The target was the glycine cleavage system H protein from a Nitrospirota bacterium.

Target sequence: MAKINDCDIPEDLYYDGEHDVWVRFEESNTFVVGMTDIAQSLAGRFLYAHIKEAGKHVEAGKSIATVESSKWVGPVRTPVAGEIIAVNEKVEENPCLINKSPYNDGWIARLKIKDIAEAKNRLITGKAAVEVYKKKIEEQKIECKKIK

Starting minibinder: QFSFYKLPEKYAVGFIDNEEMRKLHKEFLPALLDFLDDDDDDELNEEVIERNPRLRAILEAREKVAKELLRQQ

Predicted starting complex, target first:
């Protein structure tokens, strides 16, 4: 796992390069979306979260959730189209899980898609993703922080 | 760049351990999500919120309740 200014950037996840989300591809043409360590550090402690109902279809770039910290509110967007098949109810009950464990317990939703290979081709991963985020961290002077 | 919308100070009430405030926050986020489903714009801003009567009404209600709770202290 790459770490730059205390920001964790898992090399085994997929990213769209511009957004504040990660994608983990799973078996059976499913994937998980969550917020990056960078995103949670910039937003601060989340106080409220609402995740779209399972069974809903969401187009690429559209919102799967809305979250709110003390001064910030915004969407969590999926970079890949899919049908929501599971939502993290623990995050709705305890939104700071996003801050504490952005890549594990803080996941947002699991979705299903028909063509996972095409989705992977439109995203970045590995060293290429680390380089994109390293440049962003350095240019914007971002420092990450985990809450306990 | 960070894509979240920074609430104006009057609406940035934070966490208040109060049942009415919890209900208003739990009403706001689904209403915002429904609005964003129909929006082709990538960003939230004050104009977008002002044009949506439901979002504006919820934020104004949150502000009113927060002010009343502070006054009672």

Every structure and binding outcome described here was predicted by computation, not measured.

## Round 1: L7F and L29I

The binder's loop residue L7 touched target V73 and shared a backbone hydrogen bond with K71. L29, in helix 1, nestled against target Y48, A49, H50, T66, V67 and E68. With both substitutions, predicted affinity was far lower.

F7 added contacts with target E68 and W72, but I29 touched only T66 and lost its backbone hydrogen bond there. Isoleucine branches close to the backbone and may have fitted poorly, although F7 could also have contributed.

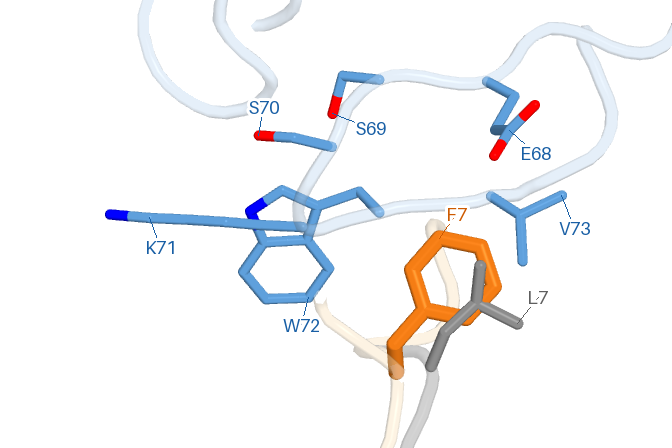
L7F beside target E68, K71, W72 and V73, with the old side chain gray, the new one orange and target residues blue. The close-ups each come from a single predicted structure, whose polar contacts are dashed; a bond that most other predictions lack is treated as absent in the text.

## Round 2: F2Y and H25D

In the starting binder, loop residue F2 lay against target L42, A43 and W72, and H25 in helix 1 met target Y48. The variant ranked far lower.

Y2 left that hydrophobic patch for target D20, while D25 stayed against Y48 and hydrogen-bonded to it. The patch may have disfavored a hydroxyl group, but neither substitution was tested alone.

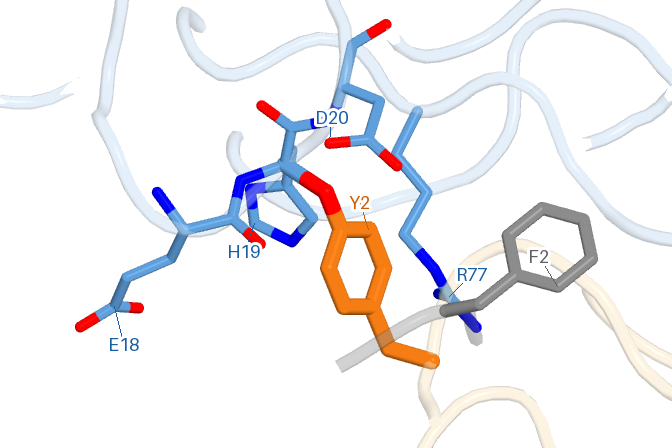
F2Y near target E18, H19, D20 and R77, with the old binder overlaid on the new pose.

## Round 3: Y5F and L7R

Binder loop residues Y5 and L7 both touched target V73, and their backbones bonded to V73 and K71, respectively. Predicted binding was greatly reduced.

F5 preserved the tyrosine's contacts. R7 kept the leucine's, adding a salt bridge to target E68 and hydrogen bonds to the S69 and S70 backbone. Binder D42 lost its bond to target R77, but overall the contacts did not explain the drop.

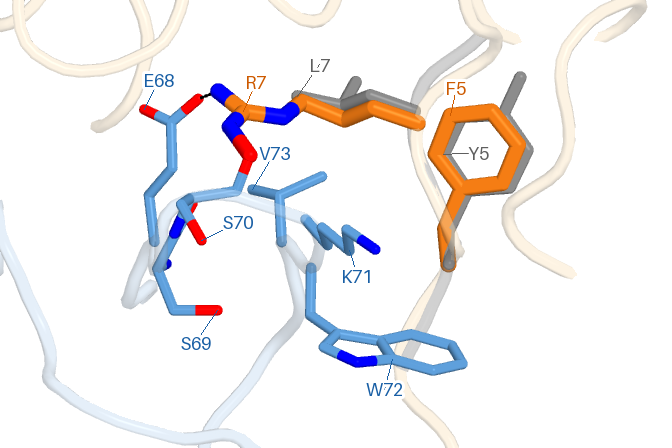
L7R and Y5F with target residues E68 through V73.

## Round 4: Y5F

This substitution only removed the hydroxyl from binder Y5, which rested on target V73. Predicted binding was essentially unchanged, and the starting design remained the best so far.

F5 held the backbone bond and also reached target G74, while binder D42 again lost its bond to R77. The hydroxyl seemed dispensable, pointing to L7R as the likely problem in round 3.

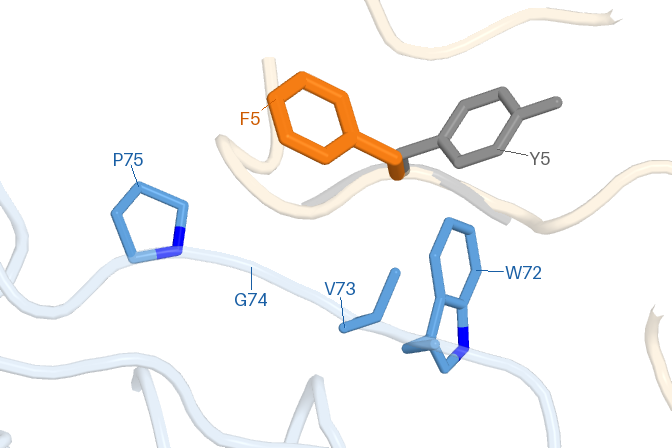
Y5F alongside target W72, V73, G74 and P75.

## Round 5: H25N

Binder H25, leaning on target Y48 from helix 1, became a smaller, neutral asparagine. The design ranked about the same and was not kept.

N25 stayed against Y48 and hydrogen-bonded to it, while binder F15 lost touch with target L47. A ring was apparently unnecessary at position 25.

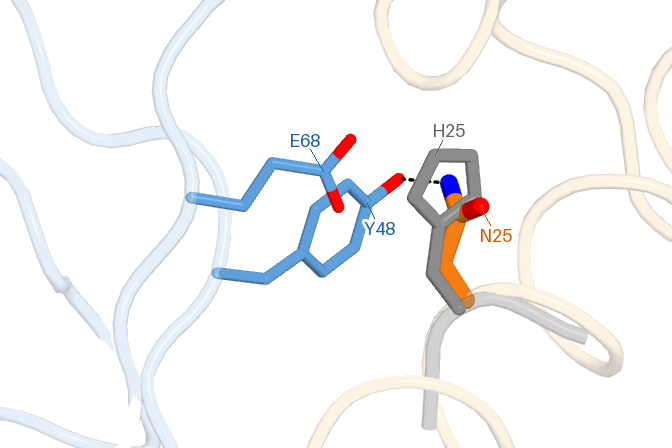
H25N with target Y48 and E68.

## Round 6: L7F and R62N

Binder L7 sat beside target K71 and V73, and R62 in helix 3 formed a salt bridge with target E68. The double substitution was far inferior by the score.

The binder could not be placed reliably, so no new contacts could be read. Losing the salt bridge may have mattered, as may the bulkier F7, which was shared with round 1.

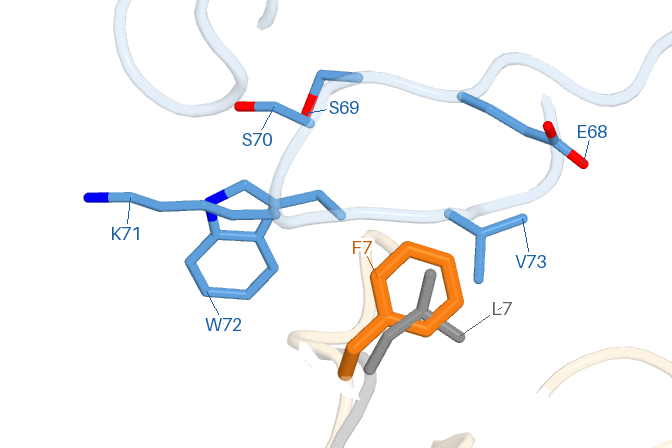
L7F with the target segment from E68 to V73.

## Round 7: P30E

Binder P30 lay in helix 1, against target H50. With glutamate there, predicted affinity was higher, and this became the best design so far.

E30 also touched H50, so the contacts alone did not explain the gain. Proline lacks the backbone NH used in helical hydrogen bonding, and replacing it plausibly steadied the helix. An acidic side chain may also have suited the neighboring histidine.

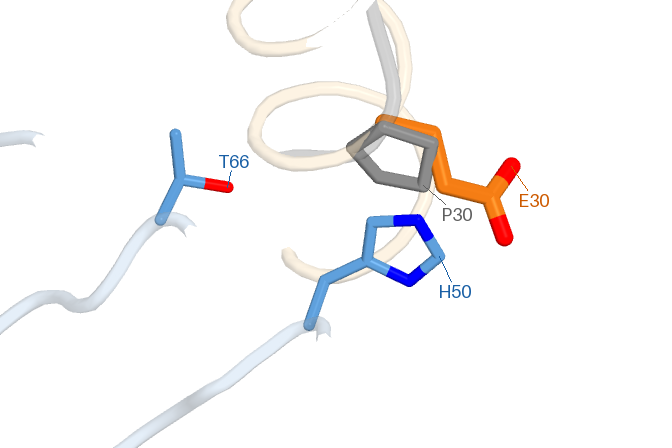
P30E next to target H50 and T66.

## Round 8: A12R and L33M

In the binder now carrying E30, loop residue A12 only grazed target S70, while L33 in helix 1 contacted target H50, K52, S63, A65 and T66. The predicted effect was neutral, and neither substitution was retained.

R12 reached target K71, and M33 kept the leucine's partners except H50. New backbone bonds to target Y48 and K62 may have been offset by lost packing elsewhere.

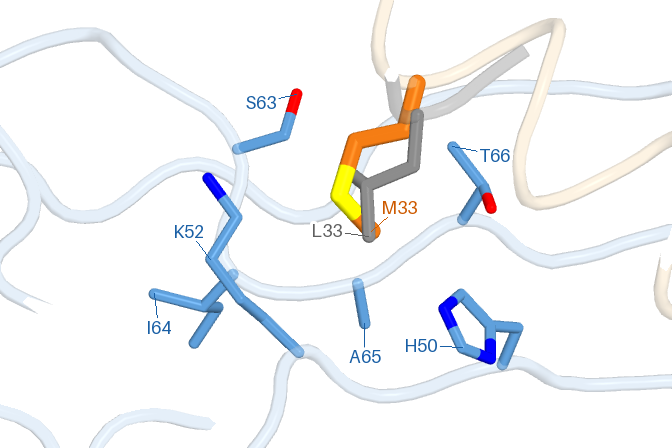
L33M among target H50, K52 and S63 through T66.

## Round 9: H25N and L33M

Both substitutions fell in the binder's first helix, where H25 met target Y48 and L33 covered the patch around target A65. The variant ranked about level with the best design so far, which stayed in place.

N25 still touched Y48, and M33 again lost only H50. Both replacements seemed to do much the same job as the originals.

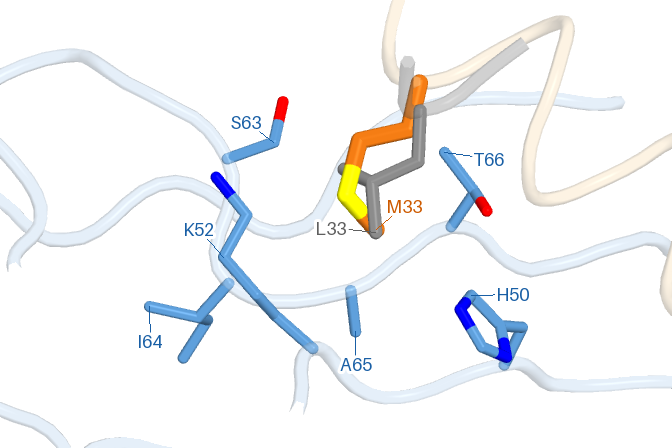
L33M facing target H50, K52, S63, A65 and T66.

## Round 10: L33M

Binder L33, in contact with target H50, K52, S63, A65 and T66, was now replaced alone. Predicted affinity was about the same, so leucine stayed.

This time M33 retained H50 and gave up S63. The site appeared to accept either aliphatic side chain, with no benefit from methionine's flexibility.

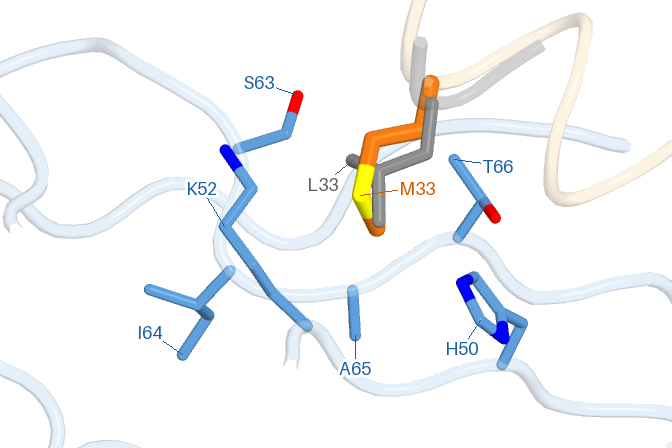
L33M with target H50, K52 and the S63 to T66 stretch.

## Round 11: F15E

The binder's loop residue F15 rested against target L47 and Y48. Swapping its ring for a charged side chain left predicted binding unchanged, and the substitution was not carried forward.

E15 kept the L47 contact but lost Y48, suggesting that the aromatic packing here contributed little.

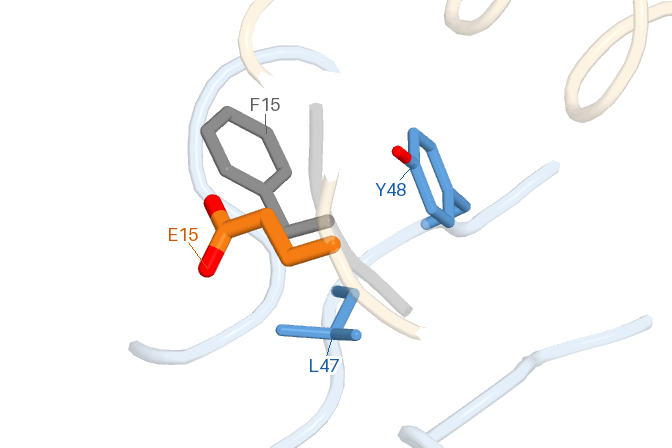
F15E beside target L47 and Y48.

## Round 12: S3L

In the best design so far, binder loop residue S3 had no consistent partner on the target. The leucine variant was comparable by the score, and serine remained.

L3 merely brushed target E18, H19, P75 and R77. This largely polar surface probably offered little burial for a hydrophobic side chain.

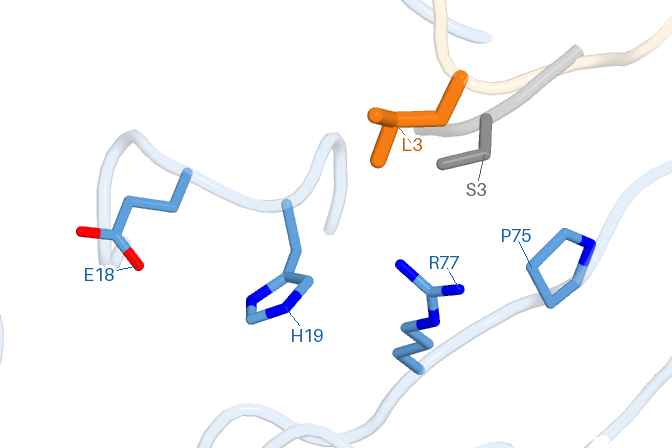
S3L near target E18, H19, P75 and R77.

## Round 13: Y5W and D42F

Binder Y5 touched target V73, while D42, in another loop, made a backbone hydrogen bond with target R77. Predicted binding was improved, and both substitutions joined E30 in the best design so far.

W5 kept the backbone bond to V73 and spread across target G74 and P75, and binder F4 also reached P75. F42 made no lasting contact. The broader indole ring offered a plausible explanation, but this round could not separate the two substitutions.

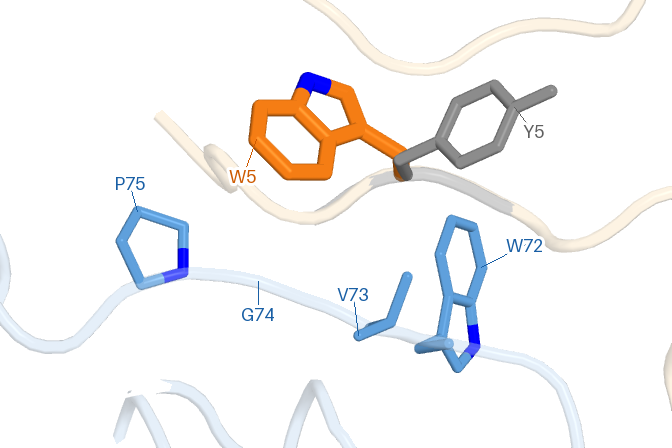
Y5W against target W72, V73, G74 and P75.

## Round 14: W5Y

Binder W5, spanning target V73, G74 and P75, reverted to tyrosine while F42 stayed. The design ranked about the same, so W5 was retained.

Y5 touched only V73, with its backbone bond intact. Tryptophan's extra reach therefore seemed insufficient to explain round 13. D42F may have contributed, though no direct contact showed how.

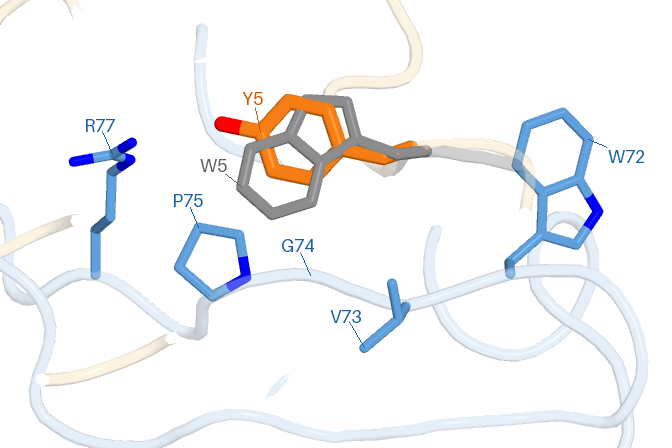
W5Y with target W72 through P75 and R77.

## Round 15: A12R

Binder loop residue A12, which just skimmed target S70, was replaced on its own. The predicted effect was negligible, and alanine stayed.

R12 lay against target K71, while binder L7 lost its packing with E68, K71 and V73. Arginine may simply have traded one set of contacts for another.

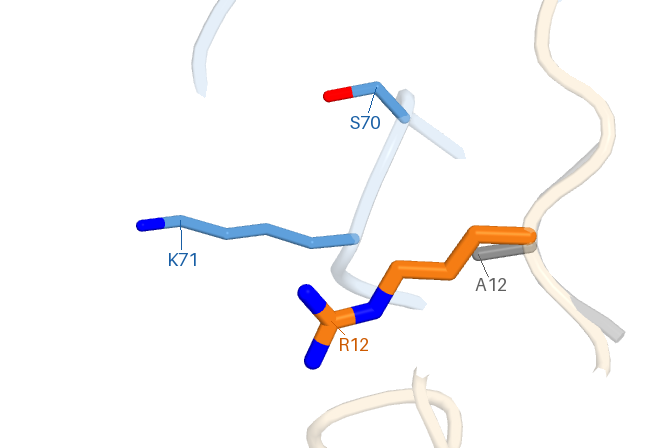
A12R beside target S70 and K71.

## Round 16: F28Y and L36F

In the binder's first helix, F28 contacted target E68 and V73, and L36 contacted target S63 and P75. The predicted effect was strongly negative, and both substitutions were dropped.

Y28 kept only V73, while F36 met T66, G74 and P75. Binder F4, W5 and L7 each lost some packing, so the added bulk may have disturbed the N-terminal loop. Either substitution could have been responsible.

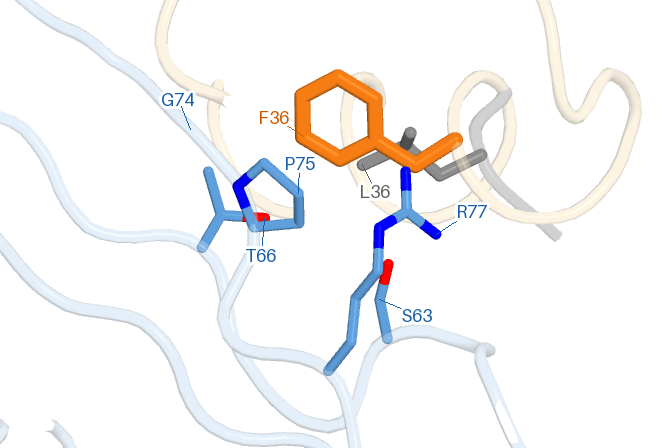
L36F among target S63, T66, G74, P75 and R77.

## What the predictions favored

The best design overall carried Y5W, P30E and D42F: QFSFWKLPEKYAVGFIDNEEMRKLHKEFLEALLDFLDDDDDFELNEEVIERNPRLRAILEAREKVAKELLRQQ

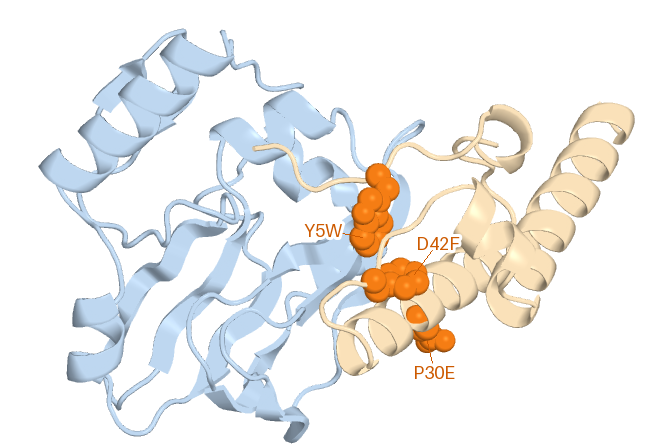
The final complex, with the target pale blue, the binder pale orange and side chains that differ from the start as orange spheres.

The predictions favored a hydrophobic N-terminal loop on the binder. F2 covered target L42, A43 and W72, and F4 reached M35, F46 and V67. Positions 5 and 7 paired their backbones with target V73 and K71. Position 5 accepted phenylalanine, tyrosine or tryptophan, whereas every variant that replaced L7 ranked far lower, though always alongside another substitution.

Helix 1 supplied the other main surface through nonpolar F28, L29, L32, L33 and L36, with methionine tolerated at 33. Glutamate over proline at 30 was the only gain traced to a single substitution. Binder D37, D40 and R62 complemented the charges of target K52, K62 and E68. Positions 3, 12 and 15 tolerated the changes tried, and 25 accepted asparagine.

The combinations to avoid added bulk or charge at 7, isoleucine at 29, a hydroxyl at 2 or 28, aspartate at 25, a ring at 36 or asparagine at 62, although none of these was tested alone. Preserving the snug nonpolar fit appeared to matter more for predicted binding than adding contacts.